User: The target is the bacterial heat shock protein HspQ: MSESKSKYKFAFGQQVHHKLFGYYGVIVAVDSCYKGEEQWYEIMARSRPPKEKPWYHVKKNDDIQTYVAERNLEVSPATNN

The starting nanobody, numbered sequentially rather than by an antibody scheme, is: QVQLQESGGGTVQPGGSLKLSCSAAPEIFRRSSLMGWFRQAPGQEREFVAGIYWIGGSTYYADSVKGRFTISRDNAMNAVYLQMNSVKAEDTAVYYCAASRSDFSLTAPEYYNYWGQGTQVTVSS

Backbone model:
């Protein structure tokens, strides 16, 4: 089986879709694991996604940036960039 | 020219209530993934009080104000509010509104891109 598969599902510059909130965004930074505050996780990560999996900094509509667990993202059809 | 402007500060008795307002320039409000309130008493560092996230609208509070203060947001008015109830002498401080383009960090002042000039709250009998 595919043992050399990248840890990361998404890369810098890739357009993604947020499964829960339904917005589109572009990956602008990648963390190999959760790098935020514990209290942030308790408030924002209600689905308790794994901290040891990648977490992504996502730029929504070029204005807002969000911090999103890999489990909550999926591939978007295409980037306009 | 003013990007964030606090108002509503003043003197209030212990146990009383006060509501602070933060008016944001539309482009700042629209670009803010996180808005919050910080406070600073003389001789102390600026400390986090409360925050509200754009996505999902979740709120968070410092332990010292939890249950007494409520942060809220009014998208039509480009404003964020801090309702202060059951105030104590320890709440005396200059209160600052702040905004960040990212929701990555809640409590660290260095992650906030925009700051108001502050409004004084004084709790005295």
């Amino acid at each position: 089986m595919s043992e050399s598969k990248s840890k990361y599902k998404f890369a810098f510059g890739q357009q993604v879709h947020h499964k829960l909130f339904g917005y589109y965004g572009v990956i602008v930074a990648v963390d190999s694991c959760y790098k935020g505050e514990e209290q942030w996780y308790e408030i924002m990560a209600r689905s308790r996604p794994p901290k040891e999996k990648p977490w992504y900094h996502v730029k929504k509509n070029d204005d807002i940036q969000t911090y999103v667990a890999e489990r909550n993202l999926e591939v978007s059809p295409a980037t306009n960039n | 020219q003013v990007q964030l402007q606090e108002s509503g500060g003043g003197t209030v008795q212990p146990g009383g209530s006060l509501k602070l307002s933060c008016s944001a320039a539309p482009e700042i409000f629209r670009r803010s993934s996180l808005m919050g309130w910080f406070r600073q008493a003389p001789g102390q560092e600026r400390e986090f009080v409360a925050g509200i996230y754009w996505i999902g609208g979740s709120t968070y509070y410092a332990d010292s104000v939890k249950g007494r203060f409520t942060i809220s947001r009014d998208n039509a008015m480009n404003a964020v509010y801090l309702q202060m109830n059951s105030v104590k002498a320890e709440d005396t401080a200059v209160y600052y509104c702040a905004a960040s383009r990212s929701d990555f960090s809640l409590t660290a002042p260095e992650y906030y891109n925009y700051w108001g000039q502050g409004t004084q709250v004084t709790v005295s009998s």

Every structure and outcome here comes from computer prediction, with nothing measured in a lab.

The first variant is R101Q, in the binder's CDR3. The starting design has no reliably modelled position on the target, so R101 has no known partners. Is the change predicted to weaken binding?

Advisor: No, predicted binding looks about the same. Trading the positive charge for a neutral amide still leaves the binder without a settled position. The starting sequence remains the working design.

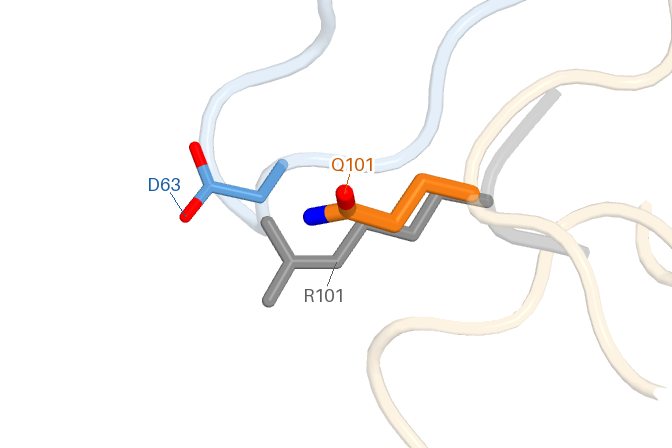
R101Q near target D63, with the old side chain in gray, the new one in orange and target residues in blue. Throughout, dashed lines are the polar contacts of just the one model drawn; only those that persist from model to model count as bonds in the text.

User: Binder S102, also in CDR3, has no assignable contacts either. For predicted binding, is S102G an upgrade or a downgrade?

Advisor: A downgrade, so it is dropped. Glycine may make the loop more flexible, but the model offers no dependable contacts to explain the result.

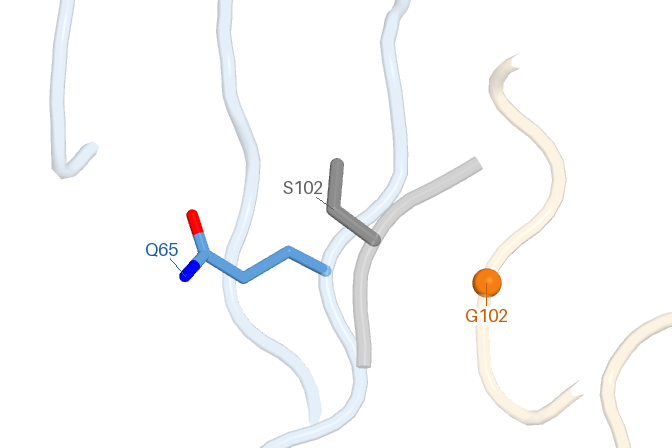
S102G near target Q65.

User: Does F104H/S105N, at two more CDR3 positions without established partners, improve predicted recognition of the target?

Advisor: No, predicted recognition worsens, and the working design stays. The placement is still uncertain, and neither change can be blamed individually.

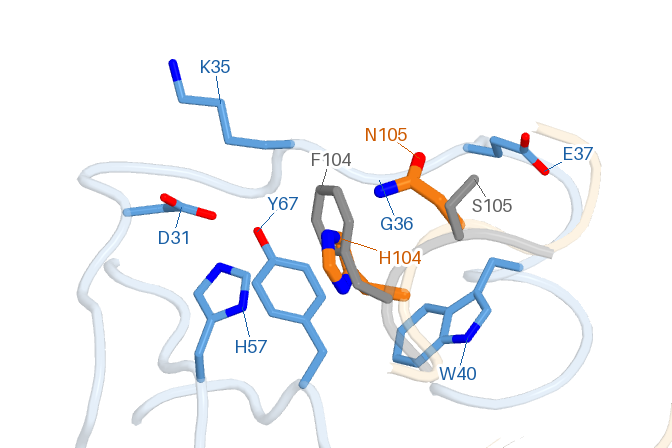
F104H/S105N with target K35, G36, E37, W40, H57 and Y67.

User: In the binder's CDR2, Y53 likewise has no known contacts. Would Y53W be preferred over the working design?

Advisor: Yes, it is predicted to bind better, and it becomes the working design. The binder now takes up a credible position, with W53 against target F21 and M44. The broader tryptophan ring probably covers this hydrophobic patch better than tyrosine does.

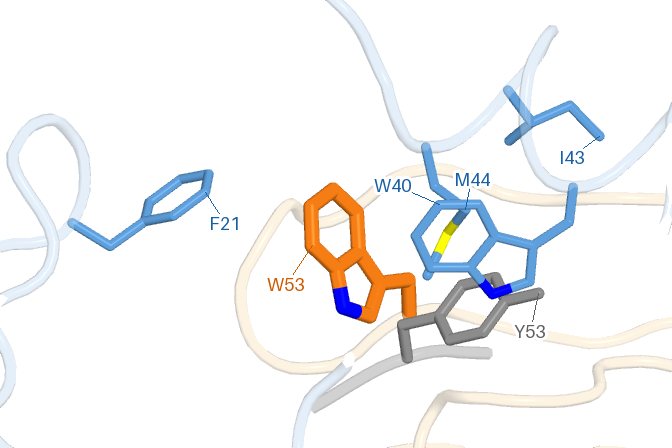
Y53W with target F21, W40, I43 and M44.

User: Next is L34S/R101K. Binder L34, in CDR1, grazes target M44, while R101 rests against target D63 and forms a main-chain hydrogen bond with target Q65. Does the pair weaken predicted binding?

Advisor: Yes, it does, and the pair is set aside. The model no longer places the binder reliably. Losing the leucine might undermine the loops' support, though the two changes cannot be separated here.

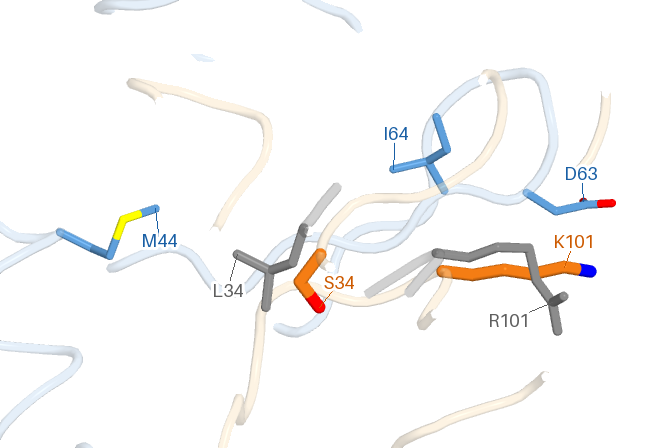
L34S/R101K with target M44, D63 and I64.

User: Binder F104 lies against target K35, G36, H57 and Y67, and its backbone hydrogen-bonds to target W40. Is F104Y a predicted upgrade or downgrade?

Advisor: A downgrade, so phenylalanine stays. The binding arrangement becomes uncertain. Tyrosine adds only a hydroxyl, which suggests that this site has little room, or no good partner, for a polar group at the ring's tip.

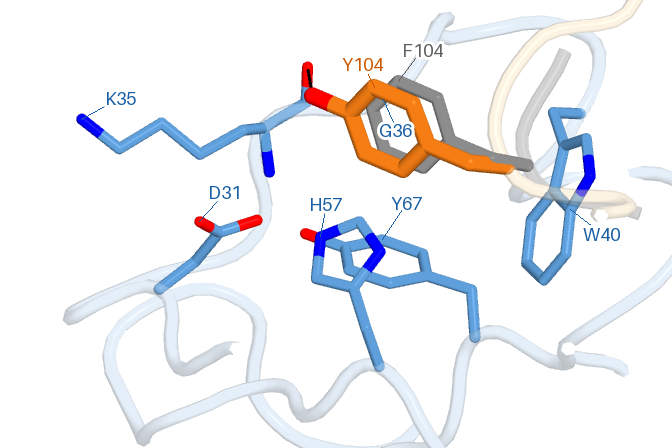
F104Y with target D31, K35, G36, W40, H57 and Y67.

User: Binder I55, in CDR2, packs against target F21, and binder S105 hydrogen-bonds to target E37. Does I55E/S105K improve recognition in the model?

Advisor: No, predicted recognition is far worse, and the variant is discarded. No dependable placement survives. Glutamate is a poor match for the nonpolar F21 ring and may outweigh any attraction between lysine and E37, but either change could be responsible.

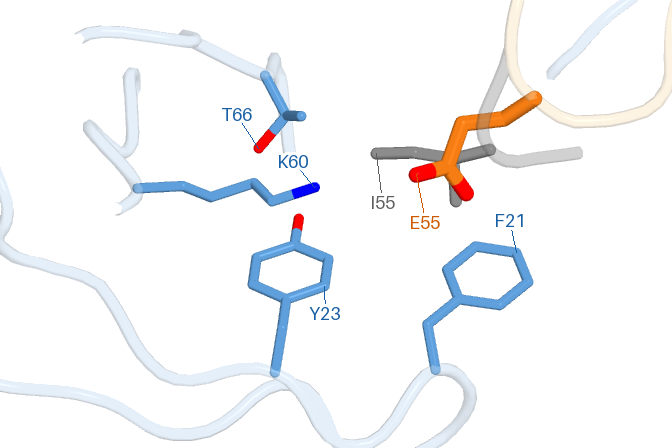
The I55E change of I55E/S105K, with target F21, Y23, K60 and T66.

User: Binder S33, in CDR1, hydrogen-bonds to the backbone of target Q65. Binder R101 still meets target D63 and Q65. Would S33A/R101K be preferred?

Advisor: Yes, its predicted binding is better, and both changes join the working design. A33 only brushes target I64 and Q65. K101 keeps the main-chain bond to Q65 but gives up packing on D63, and binder S58 loses a hydrogen bond to target R46.

These losses don't explain the gain, and neither change can claim it alone. Since R101K is acceptable here, L34S looks the likelier problem in the earlier pair.

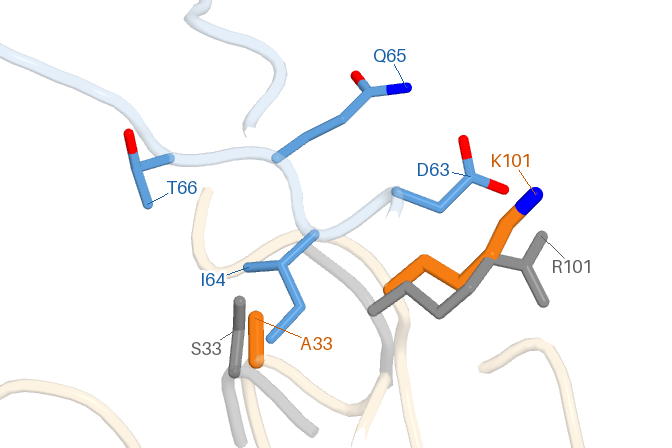
S33A/R101K with target D63, I64, Q65 and T66.

User: Binder F104 still sits against target K35, G36, H57 and Y67, with its backbone bonded to target W40. Is F104Q expected to weaken binding?

Advisor: Yes, severely, so it is not kept. The model loses its settled arrangement. A flexible, polar glutamine presumably cannot replace a flat, nonpolar ring against these residues.

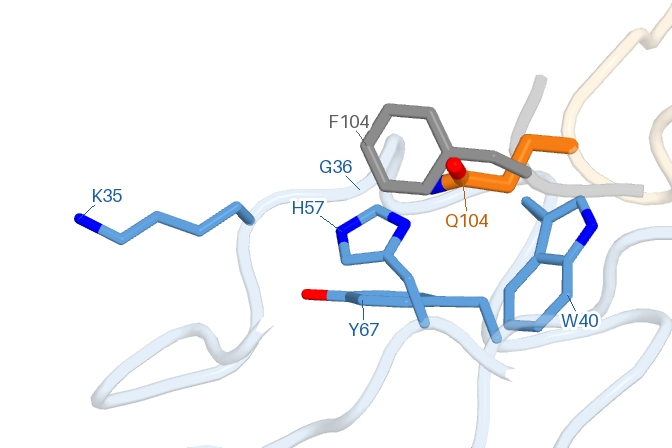
F104Q with target K35, G36, W40, H57 and Y67.

User: Binder W54, in CDR2, makes only glancing contact with target I64. For modelled binding, is W54L an upgrade or a downgrade?

Advisor: An upgrade, and it is carried forward. L54 has no consistent contact with the target, so new packing does not account for it. Removing a bulky ring that contributes little may let the neighbouring residues settle more easily.

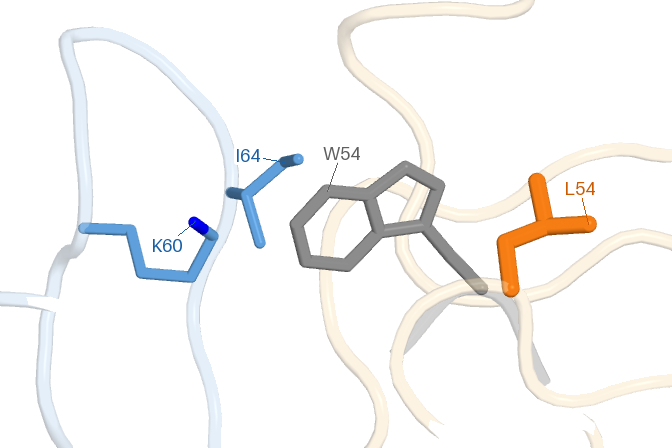
W54L with target K60 and I64.

User: Further along CDR2, binder G57 has no steady partner, and binder S58 skims target I43 and R46. Does G57S/S58V improve predicted recognition?

Advisor: Yes, predicted recognition improves, and the working design takes both changes. S57 makes no lasting contact and V58 only skims the same residues, but binder L106, in CDR3, now packs against target I43. Both replacements restrict backbone motion, so the benefit could be indirect, through a firmer CDR2. Their separate shares are unknown.

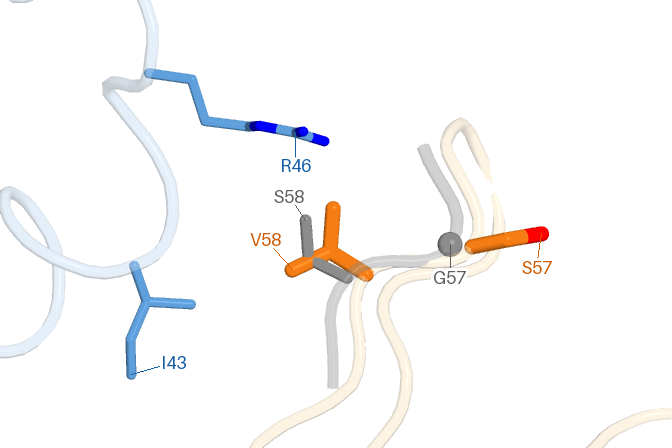
G57S/S58V with target I43 and R46.

User: Binder Y60, at the end of CDR2, rests on I43 in a target helix. Would Y60R be preferred for engaging the target?

Advisor: No, the working design is predicted to bind far better, and it stays. R60 forms a salt bridge with target E37 and packs against target Q39, and the binder shifts. Binder V58 takes up I43, and the backbone of binder L106 bonds to E37. However, binder W53 leaves target F21 and M44 for W40, and binder R31 loses its packing on target D62.

The new charge pair seems to favor a position that sacrifices better hydrophobic packing.

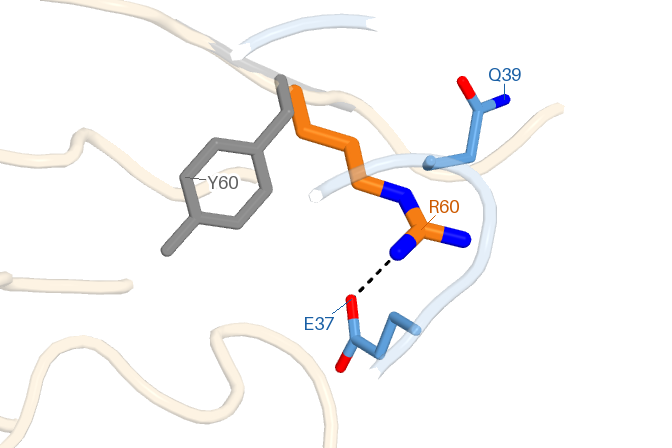
Y60R with target E37 and Q39, the old binder overlaid on the new pose.

User: Back at binder F104, with its ring against target K35, G36, H57 and Y67 and its backbone bond to target W40, does F104L weaken predicted binding?

Advisor: Yes, by a large margin, and F104 is retained. Leucine still reaches H57 and Y67, but the K35 and G36 contacts and the W40 bond disappear. Being hydrophobic is apparently not enough: the ring's length and flatness seem necessary to span from the target's strands to its loop.

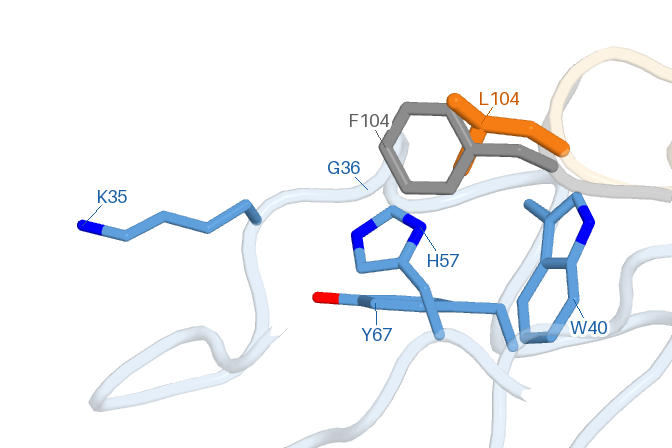
F104L with target K35, G36, W40, H57 and Y67.

User: Binder D103, in CDR3, packs against target M44 and T66. Its backbone hydrogen-bonds to target W40 and to the main chain of target Q65, and its side chain to the main chain of target Y67. Is D103E a predicted upgrade or downgrade?

Advisor: A large downgrade, so it is rejected. E103 keeps the Q65 and Y67 bonds and the T66 contact, but loses M44 and now packs against W40 without bonding to it.

The binder shifts. Its W53, V58 and Y60 gain contacts with target W40, I43 and Q39, respectively, but W53 leaves target F21, and binder R31 loses both target D62 and its salt bridge to D63. The charge is unchanged, so the extra length is the likely cause.

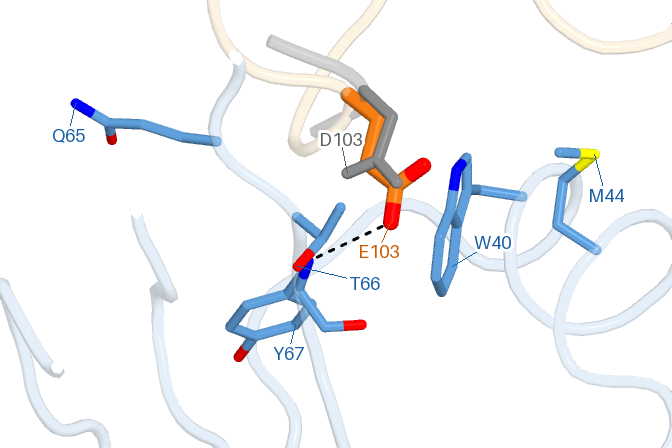
D103E with target W40, M44, Q65, T66 and Y67.

User: Binder W53 covers target F21 and M44. Does W53L give better predicted recognition?

Advisor: No, predicted recognition is much worse, and tryptophan stays. L53 touches only M44. Binder I55 also loses target F21, and binder R31 loses target D62. New hydrogen bonds from binder S105 and T107 to target E37 do not compensate. Leucine is probably too small to bridge the patch and hold CDR2 against F21.

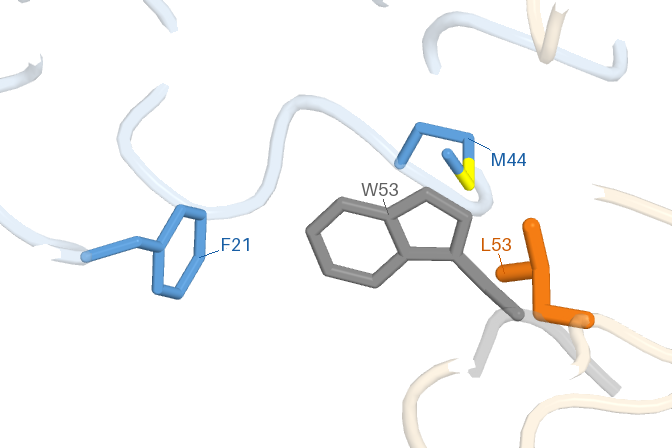
W53L with target F21 and M44.

User: Binder D103 again bonds to target W40, Q65 and Y67 and packs against M44 and T66. Would D103Y be preferred over the working design?

Advisor: No, the working design is expected to bind far better and is kept. With tyrosine, the binder cannot be placed reliably. A large ring probably does not fit where the short aspartate tucks against the target's strand.

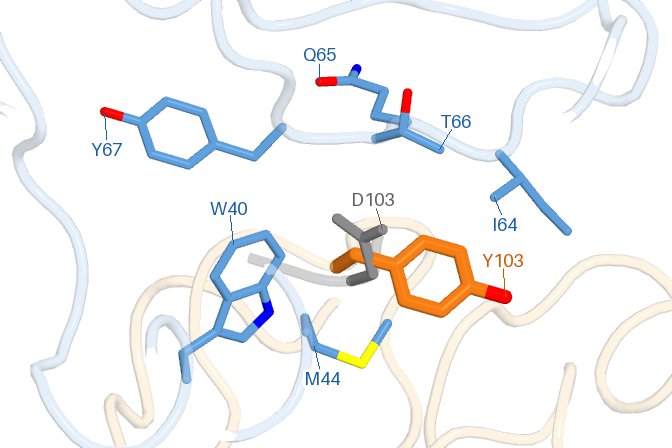
D103Y with target W40, M44, I64, Q65, T66 and Y67.

User: W53F/D103N alters both the binder's ring on target F21 and M44 and its aspartate against target W40, M44, Q65, T66 and Y67. Does it weaken modelled binding?

Advisor: Yes, it does, and neither change is adopted. Much of the interface survives: F53 packs against F21, M44 and T66, while N103 keeps the hydrogen bonds and T66 but loses M44. Binder I55 gains target I64, and binder R31 loses target D62.

The smaller ring, the missing charge or both may be responsible. Preserving aromatic character at 53 and size at 103 may be why the loss is milder than with W53L, D103E or D103Y.

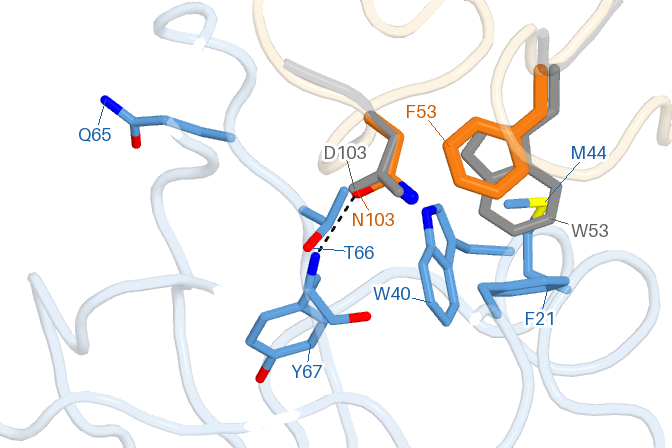
W53F/D103N with target F21, W40, M44, Q65, T66 and Y67.

User: What about F104H alone, replacing the binder ring that meets target K35, G36, H57 and Y67 and whose backbone bonds to target W40? Is that a predicted upgrade or downgrade?

Advisor: A steep downgrade, leaving the working design unchanged. Like leucine, histidine holds H57 and Y67 but loses K35, G36 and the W40 bond. Binder K101 picks up target D63, while binder R31 loses target D62. Although flat, histidine's ring is probably too small and polar for this site.

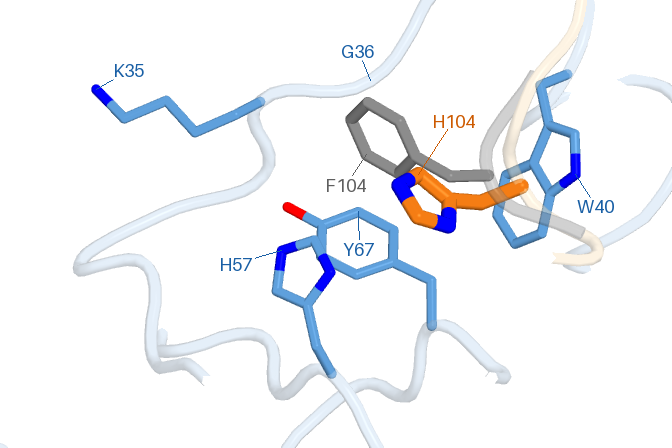
F104H with target K35, G36, W40, H57 and Y67.

User: Binder Y60 still packs against target I43. Does Y60K improve predicted recognition?

Advisor: No, predicted recognition falls sharply, and tyrosine stays. K60 forms a salt bridge with target E37, and the binder shifts. Binder W53 trades target F21 and M44 for E37 and W40, binder V58 moves onto I43, and binder R31 loses target D62. The resemblance to Y60R suggests that a positive charge here draws the binder away from its better position.

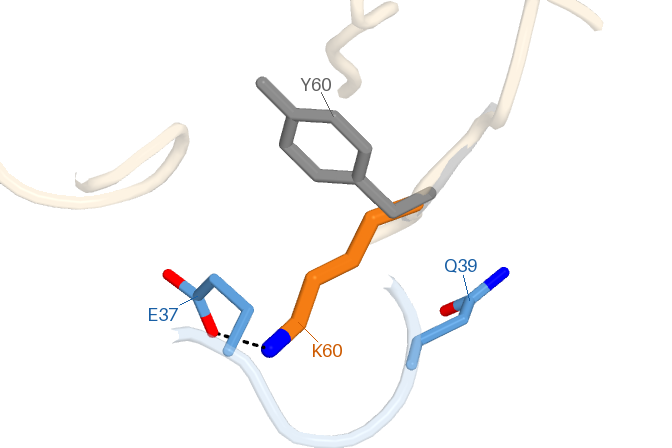
Y60K with target E37 and Q39, the old binder overlaid on the new pose.

User: Which design is best overall, and what does this target want from a binder?

Advisor: The best carries S33A/Y53W/W54L/G57S/S58V/R101K. It is predicted to bind far better than the start, with a confidently modelled interface.

Its sequence is: QVQLQESGGGTVQPGGSLKLSCSAAPEIFRRSALMGWFRQAPGQEREFVAGIWLIGSVTYYADSVKGRFTISRDNAMNAVYLQMNSVKAEDTAVYYCAASKSDFSLTAPEYYNYWGQGTQVTVSS

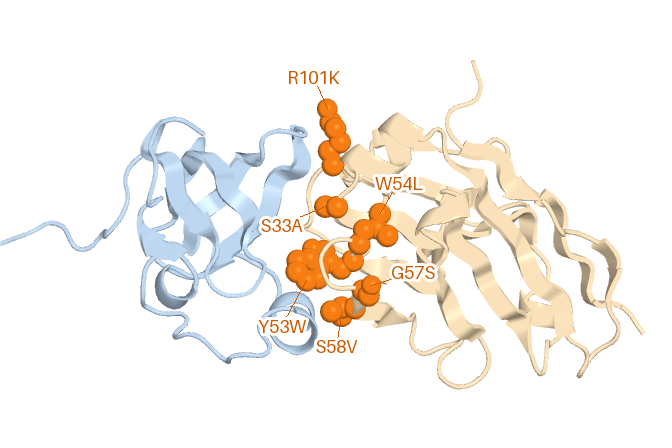
The whole final complex, with the target in pale blue, the binder in pale orange and side chains that differ from the start as orange spheres.

The predictions favor hydrophobic cover for target F21 and the helix bearing W40, I43 and M44. Binder position 53 does best with a broad tryptophan spanning F21 and M44. Beside it, binder I55 meets F21, Y60 rests on I43, and L106 lies against W40, I43 and M44.

In CDR3, they favor a short aspartate at 103, bonded to target W40, Q65 and Y67, and phenylalanine at 104, reaching from target H57 and Y67 to K35 and G36. No replacement tried matches either. Binder K101 adds a main-chain bond to target Q65, while binder R31 packs against target D62 and forms a salt bridge with D63. Outside these core contacts, they favor leucine over tryptophan at binder position 54, along with the paired changes S33A/R101K and G57S/S58V.

The predictions argue against a smaller side chain at binder position 53, a longer or bulkier one at 103, a smaller or more polar one at 104, and a positive charge at 60. A new salt bridge to target E37 appears to be a poor trade for the packing on target F21 and M44.